Client: Here is the target, a ubiquitin-like domain-containing protein from Lamiales: MKLVAELLTGSLFYVEVKEDDTVGDLKREIGDQENLPTDRLIFILDDFYNNRTLMDNNETPLKDYGVRDSSHIYIFFEPADDIDSPTSCPKDSASNEPSSPNAAVT

And here is the starting nanobody: QVQLQESGGGLVQPGGSLRLSCAASGLISSNNNMSWYRQAPGKERELVATTSSDGSRTQYADSVKGRFTISRDNAKNTVSLQMNSLKPEDTAVYYCNLLEFYGRRGDFYWGQGTQVTVSS

Structure prediction before any mutation:
């Protein structure tokens, strides 16, 4: 099924998920697709009847929250001092091994 | 029903300062985040600053770090944005946002916006 996701920046995008996918599966899919910090995502389902559901249980299937094809998901982030996403490119990890007495400056 | 009212926008010269305020009226949960966003003409809306309900966690856009300070007064349900060393690129409509949590519910609200113009 295809969902409509919305960041408060006004960015809208589609995300495709399987019918039996969980909230955690959706967080991983969105984090990978948009390069967002998966562990800081907050999802609010909006169903047009002023039912704003916080989807905070990562193990719960999306359909058990009432998520359907074309459902609208608002995305927020937990506040943090650093908003840079921890990208999946750990380029710094290899440079820390060769020189034990010299800590990486970064 | 929660309502947000921004104030403090206006015209200021480069290098000047402004203080924005946003007052929340109505019943709000103790578990909430308050934020400032801005939208310049022809650009997407962007996060400027956000703070947790007790103010212990704050986050700023890189473009405003060191110049802007978010603070809140929970006795008045008010969040403020002190904007120093203003630049022409800070010209935008500034919006207040409230995100609140009630157990299994989450609600969010926008203010109407206040114009900030930085021009000589």
């Amino acid at each position: 099924m295809k969902l409509v996701a919305e960041l408060l920046t006004g960015s809208l995008f589609y995300v495709e998920v399987k019918e039996d996918d969980t909230v955690g599966d959706l967080k991983r899919e969105i984090g990978d697709q948009e390069n967002l910090p998966t562990d800081r995502l907050i999802f609010i389902l909006d169903d047009f009847y002023n039912n704003r559901t916080l989807m905070d249980n990562n193990e719960t299937p999306l359909k058990d929250y009432g998520v359907r094809d074309s459902s609208h998901i608002y995305i927020f982030f937990e506040p943090a001092d650093d908003i840079d996403s921890p990208t999946s490119c750990p380029k710094d990890s290899a440079s820390n091994e060769p020189s034990s007495p010299n800590a990486a400056v970064t | 029903q929660v309502q947000l009212q921004e104030s403090g926008g206006g015209l200021v010269q480069p290098g000047g300062s402004l203080r924005l305020s946003c007052a929340a009226s109505g019943l709000i949960s103790s578990n909430n985040n308050m934020s400032w966003y801005r939208q310049a003409p022809g650009k997407e809306r962007e996060l400027v600053a956000t703070t947790s309900s007790d103010g212990s966690r704050t986050q700023y856009a890189d473009s405003v770090k060191g110049r802007f300070t978010i603070s809140r007064d929970n006795a008045k349900n008010t969040v403020s944005l002190q904007m120093n060393s203003l630049k022409p690129e800070d010209t935008a409509v500034y919006y207040c946002n409230l995100l609140e949590f009630y157990g299994r519910r989450g609600d969010f609200y926008w203010g109407q916006g206040t114009q900030v113009t930085v021009s000589s």

What does the site look like?

Consultant: All structures and binding effects here are computed predictions, not laboratory measurements. Numbering runs sequentially along each chain. The nanobody's CDR3 covers target strand residues Ile42, Leu54, Tyr74 and Phe76, and pairs its backbone with target Arg52 and Leu54. CDR1 and CDR2 meet the target loop around Pro79, while the framework rests against target Leu8 and Thr9.

Client: What do the binder substitutions Thr58Ala and Phe108Leu do?

Consultant: They are expected to hurt badly, leaving no reliable binding mode. In CDR3, Phe108 lies against target Arg52, Tyr74 and Phe76, whereas Thr58 in CDR2 only grazes target Ala80 and Asp81. Losing the aromatic ring is a plausible cause, but neither substitution is tested alone.

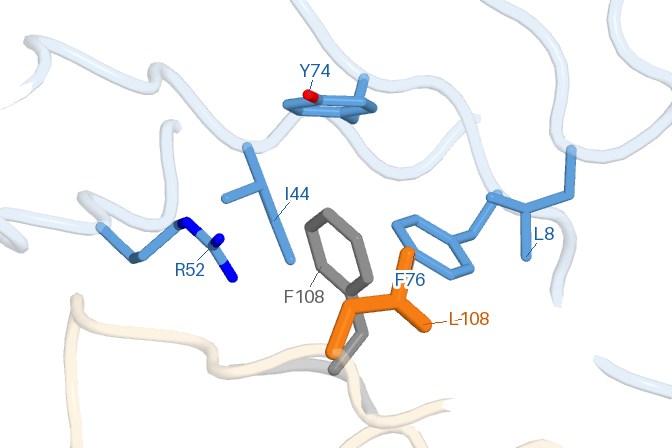
Phe108Leu overlaid on the earlier pose, with the old side chain gray, the new one orange and target residues, including Arg52, Tyr74 and Phe76, blue. Dashes in these pictures mark polar contacts in a single prediction; some don't hold up in repeat predictions, and the text doesn't count them.

Client: And Leu99Ile with Gly106Tyr, both in CDR3?

Consultant: The pair is predicted to be strongly deleterious. In the parent sequence, Leu99 touches target Phe76 and Gly106 shares a backbone hydrogen bond with target Arg52. The variant cannot be placed with confidence, perhaps because tyrosine crowds that backbone pairing.

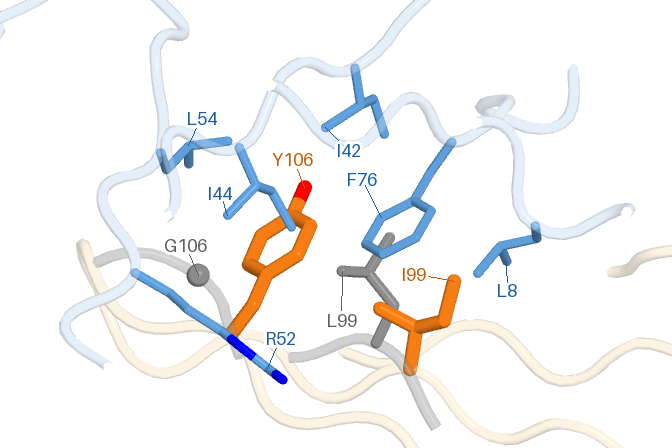
Gly106Tyr and Leu99Ile beside target Ile44, Arg52, Leu54 and Phe76.

Client: What about Arg105Asp with Phe108Tyr?

Consultant: The modelled interaction gets much weaker, with no dependable pose. Binder Arg105 hydrogen-bonds to the backbone of target Asn50, a donor role aspartate cannot fill. Tyrosine also brings a hydroxyl into the largely nonpolar surroundings of position 108. Either could be responsible.

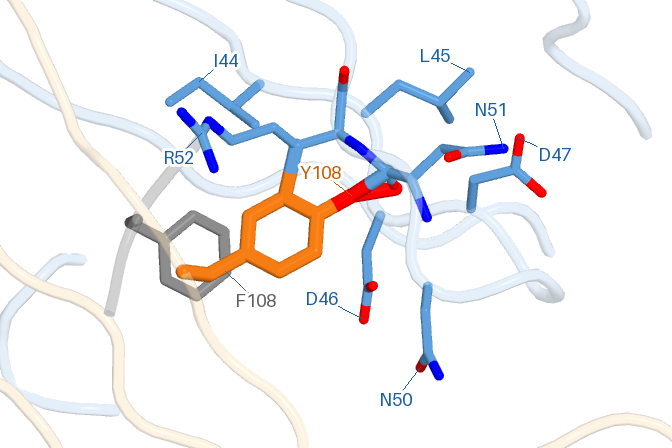
Phe108Tyr, shown with target Ile44, Asn50, Asn51 and Arg52.

Client: How do Ile28Thr and Arg57Lys fare?

Consultant: They are expected to help, and both enter the parent sequence. Position 28 in CDR1 has no persistent target contact before or after, and lysine at 57 in CDR2 meets target Pro79 as arginine does. The pose shifts, but the contacts do not explain the gain.

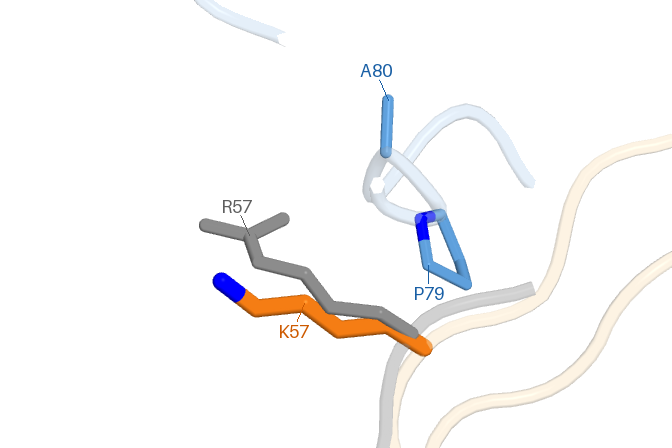
Arg57Lys near target Pro79 and Ala80, with the old binder overlaid on the new pose.

Client: What happens with Ser52Ile and Thr58Ala?

Consultant: This variant underperforms severely in silico. Both original CDR2 residues brush target Pro79, with Thr58 also near target Ala80 and Asp82. No credible complex emerges afterward. Branched isoleucine may fit poorly, or the lost hydroxyls may support CDR2's shape.

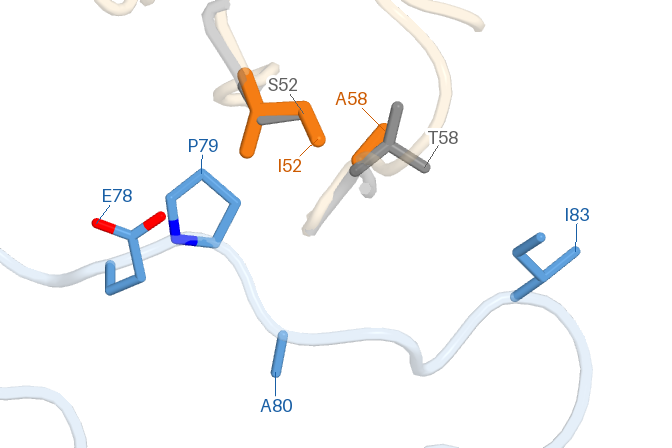
Thr58Ala and Ser52Ile overlaid on the earlier pose, near target Glu78, Pro79 and Ala80.

Client: And Thr50Ala with Gly106Ala?

Consultant: The modelled interaction gets stronger, and this becomes the parent sequence. Ala106 keeps the backbone bond to target Arg52 and adds contact with target Ile44 and Leu54, suggesting that a methyl fills a small hydrophobic space where tyrosine may not fit. Ala50 in CDR2 still meets target Pro79. Elsewhere, binder Lys57 reaches target Asp81, while binder Leu99 loses touch with target Ile44. The credit belongs to the pair.

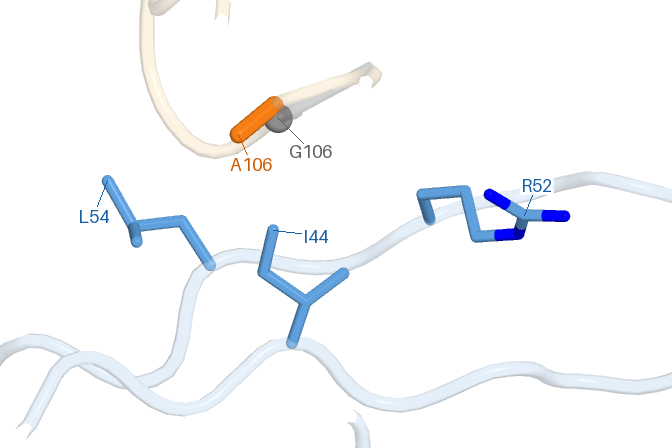
Gly106Ala beside target Ile44, Arg52 and Leu54.

Client: What does a round with Ser52Tyr and Arg104Ile give?

Consultant: It is predicted to be highly deleterious. Tyr52 turns serine's slight contact with target Glu78 and Pro79 into close packing and hydrogen-bonds to that glutamate. Ile104 in CDR3 preserves the backbone bond to target Leu54. However, the pose moves and binder Lys57 leaves target Pro79, so a local gain may come at the expense of the overall fit.

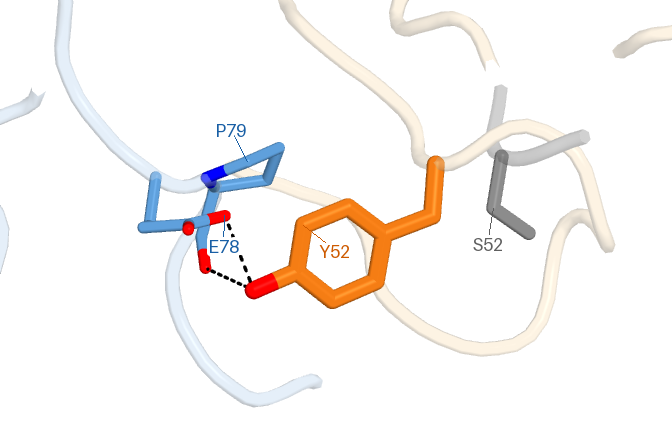
Ser52Tyr beside target Glu78 and Pro79.

Client: How about Gly103Leu with Phe108Met?

Consultant: They are expected to hurt considerably. Leu103 in CDR3 loses glycine's faint contact with target Leu54. Met108 retains target Tyr74 and Phe76 but not Arg52, which may prefer a flat ring to lie against. Binder Gln59 also loses its hydrogen bond to the backbone of target Ala80.

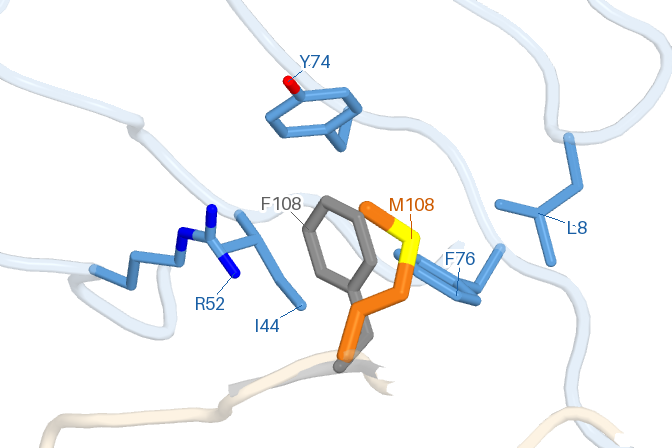
Phe108Met among target Leu8, Arg52, Tyr74 and Phe76.

Client: And Lys57Tyr with Arg105Asn?

Consultant: That variant underperforms by a wide margin in silico. Tyr57 keeps lysine's contacts with target Pro79 and Asp81. Asn105 settles against target Arg52, which the original arginine only skims, and binder Asp107 gains a salt bridge to the same residue. Binder Ala106 loses target Leu54, but the contacts hardly explain so large a drop.

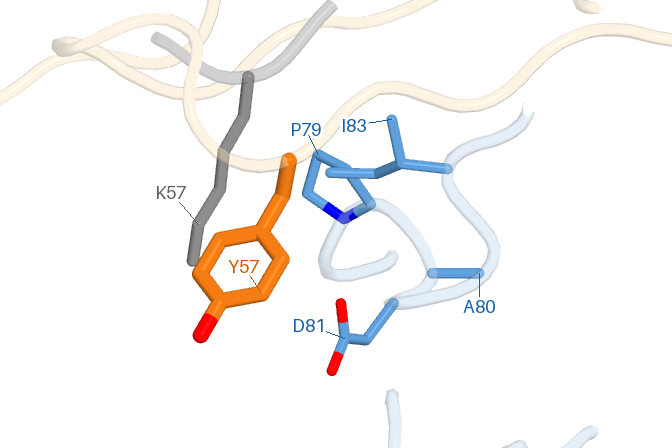
Lys57Tyr near target Pro79, Ala80 and Asp81.

Client: What do Leu99Phe and Phe108Trp do?

Consultant: The modelled interaction gets far weaker. Both larger residues keep their old partners and add target Ile44, with Phe99 also reaching target Ile42. Yet binder Arg45 and Gln59 lose their hydrogen bonds to the target backbone at Leu8 and Ala80, and binder Lys57 loses target Asp81. Extra bulk in the middle may loosen the edges.

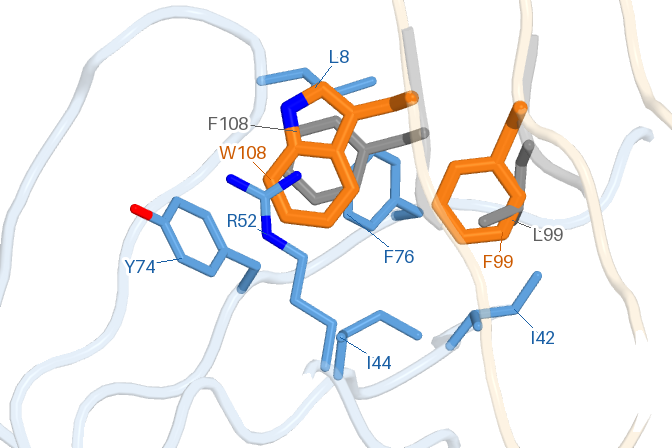
Phe108Trp and Leu99Phe against target Ile42, Ile44, Tyr74 and Phe76.

Client: What about Thr51Ala with Phe108Leu?

Consultant: They are predicted to be very deleterious, and no trustworthy pose results. Thr51 in CDR2 has only a glancing contact with target Pro79. With a different partner giving the same outcome, suspicion grows that leucine cannot replace the ring against target Tyr74 and Phe76.

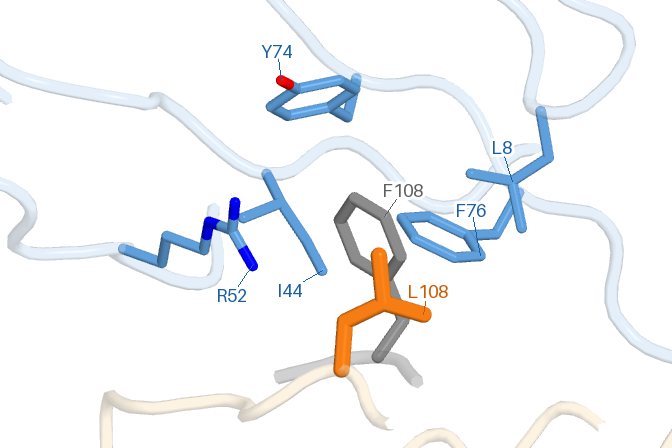
Phe108Leu beside target Arg52, Tyr74 and Phe76.

Client: And Leu99Pro with Phe101Gly?

Consultant: They are expected to hurt greatly, leaving the binder's placement uncertain. In the parent sequence, Leu99 meets target Phe76 and Phe101 covers target Ile42 and Leu54. The substitutions remove hydrophobic surface and may also distort CDR3, since proline restricts a backbone and glycine loosens it.

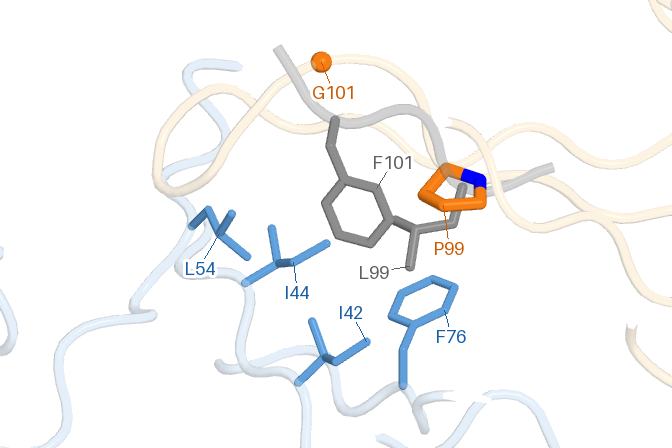
Leu99Pro and Phe101Gly overlaid on the earlier pose, near target Ile42, Leu54 and Phe76.

Client: How do Asn33Pro and Phe101Val compare?

Consultant: They underperform the parent sequence in silico. Pro33 in CDR1 gives up asparagine's contact with target Pro79. Val101 loses target Ile42 and scarcely reaches Leu54, so it is probably too short for this patch. Binder Gln59 also loses its bond to target Ala80, and binder Ala106 its contact with target Leu54.

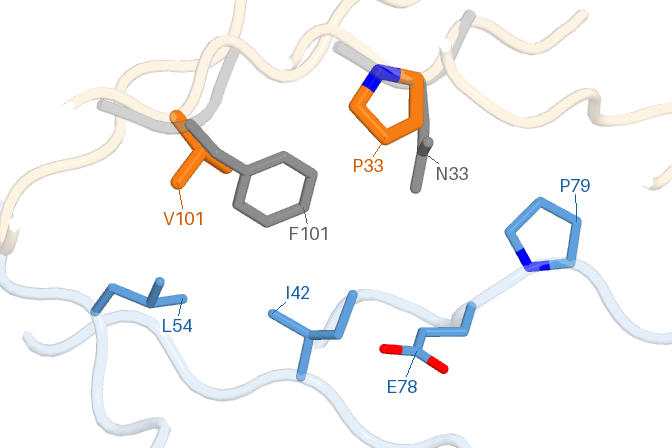
Phe101Val and Asn33Pro with target Ile42, Leu54, Glu78 and Pro79.

Client: What about Asn33Leu with Arg105Met?

Consultant: This round is predicted to be roughly neutral, so the parent sequence stays. Leu33 maintains contact with target Pro79, and Met105 sits closer than arginine against target Asn51 and Arg52. The pose shifts and binder Ala106 loses target Leu54, so gains and losses may cancel.

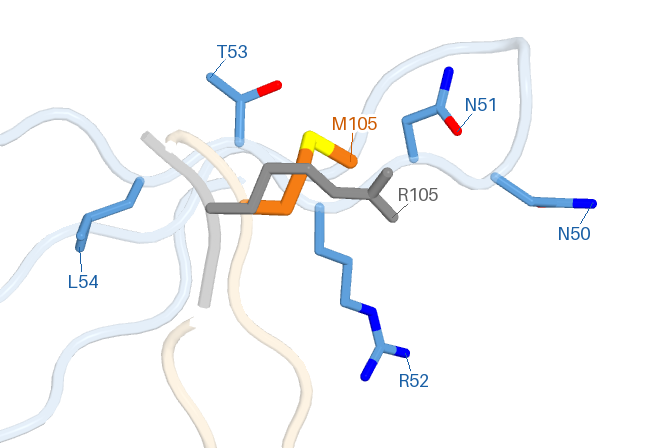
Arg105Met beside target Asn51, Arg52 and Leu54.

Client: And Lys57Glu with Arg105Trp?

Consultant: The modelled interaction gets drastically weaker, without a convincing pose. Binder Lys57 lies against target Pro79 and Asp81, where glutamate could suffer charge repulsion. Rigid tryptophan may also fit poorly where flexible Arg105 skirts target Asn51, Arg52 and Leu54.

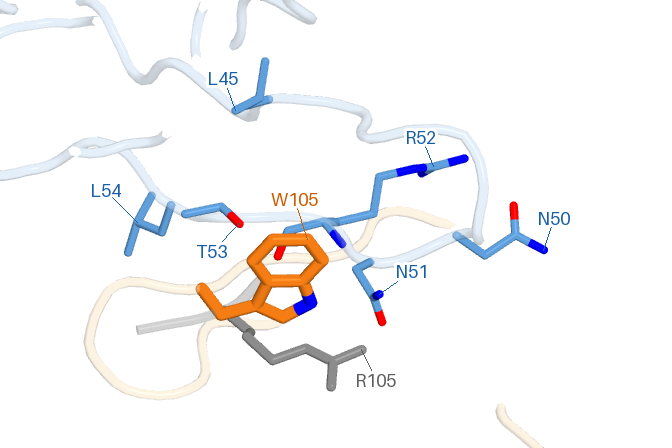
Arg105Trp overlaid on the earlier pose, near target Asn51, Arg52 and Leu54.

Client: What comes of Ser52Gln with Gly103Arg?

Consultant: They are expected to hurt substantially, and no well-defined complex results. Binder Ser52 lightly touches target Glu78 and Pro79, as binder Gly103 does target Leu54. Long side chains may crowd these spots, or CDR3 may need glycine's flexibility.

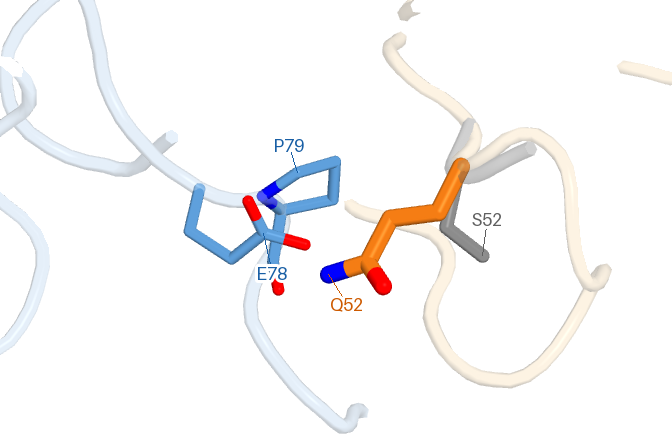
Ser52Gln overlaid on the earlier pose, beside target Glu78 and Pro79.

Client: How about Asn33Gly with Phe108Tyr?

Consultant: The pair underperforms heavily in silico and cannot be reliably positioned. Glycine removes the side chain that meets target Pro79, and tyrosine again adds a hydroxyl near target Tyr74 and Phe76. Burying that polar group may be costly, though its effect is not isolated.

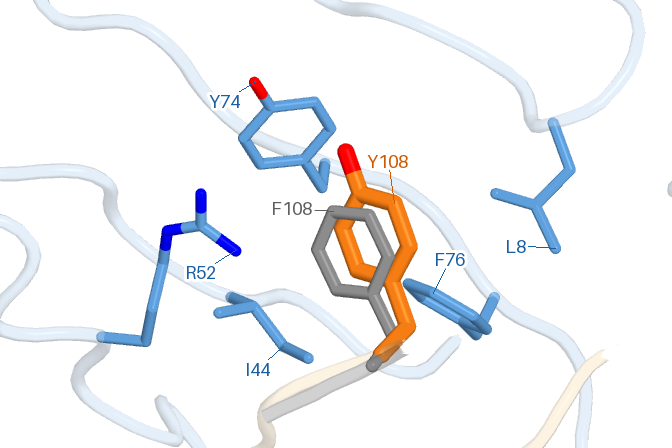
Phe108Tyr overlaid on the earlier pose, among target Arg52, Tyr74 and Phe76.

Client: And Asn33Tyr with Ser52Asn?

Consultant: They are predicted to be beneficial, and both join the parent sequence. In a shifted pose, Tyr33 keeps target Pro79, adds target Ile42 and Glu78, and hydrogen-bonds to the glutamate. A ring with a polar tip seems suited to this mixed surface. Asn52 rests more fully on target Pro79 than serine does, so either substitution may contribute.

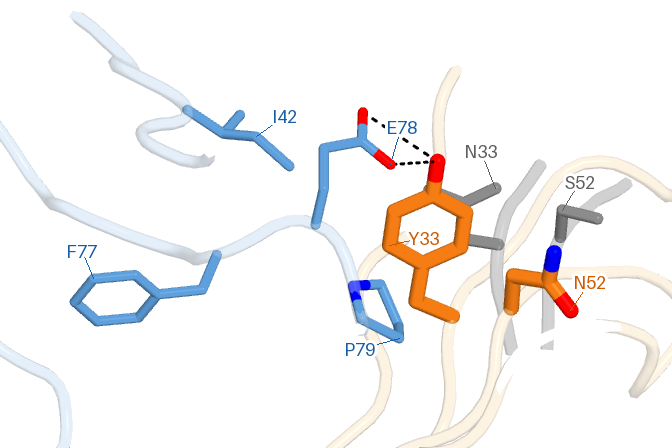
Asn33Tyr and Ser52Asn beside target Ile42, Glu78 and Pro79.

Client: What do Lys57Arg and Phe101Arg do?

Consultant: The modelled interaction gets weaker, so neither is kept. The pose moves, and Arg57 touches target Asp81 but lacks lysine's salt bridge to it and its contact with target Pro79. Arg101 trades target Ile42 and Leu54 for a salt bridge with target Glu78, which may not repay the lost hydrophobic packing.

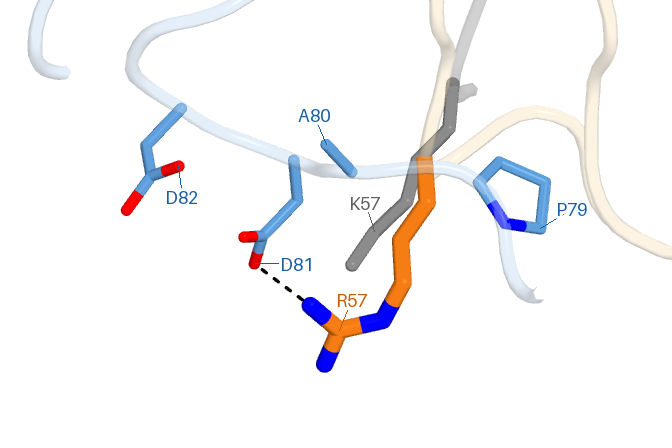
Lys57Arg near target Pro79, Asp81 and Asp82.

Client: Which design comes out best overall?

Consultant: The one carrying Ile28Thr, Asn33Tyr, Thr50Ala, Ser52Asn, Arg57Lys and Gly106Ala. It far outperforms the start in silico, with a confidently predicted interface.

Its sequence is: QVQLQESGGGLVQPGGSLRLSCAASGLTSSNNYMSWYRQAPGKERELVAATNSDGSKTQYADSVKGRFTISRDNAKNTVSLQMNSLKPEDTAVYYCNLLEFYGRRADFYWGQGTQVTVSS

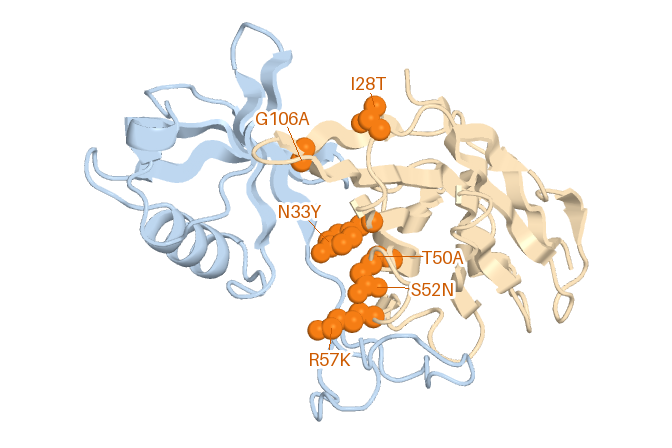
The whole final complex, with the target pale blue, the binder pale orange and side chains that differ from the start as orange spheres.

Client: So what does this target want from a binder?

Consultant: The predictions favor a closely fitted hydrophobic CDR3, although paired substitutions make each position's preference an inference. Binder Leu99 and Phe108 cover the area around target Phe76, binder Phe101 covers target Ile42 and Leu54, and a small alanine at 106 reaches target Ile44. The binder backbone at 104 and 106 pairs with the target strand, while framework Tyr37, Arg45 and Trp110 hold target Leu8.

Along the target's acidic loop, the predictions favor tyrosine at binder position 33 for target Glu78, a compact polar residue at 52 beside target Pro79, and lysine at 57 for target Asp81. They argue against replacing binder Leu99, Phe101 or Phe108, even with similar residues at 99 and 108, against bulky side chains at 52, 103 or 106, and against negative charge at 57.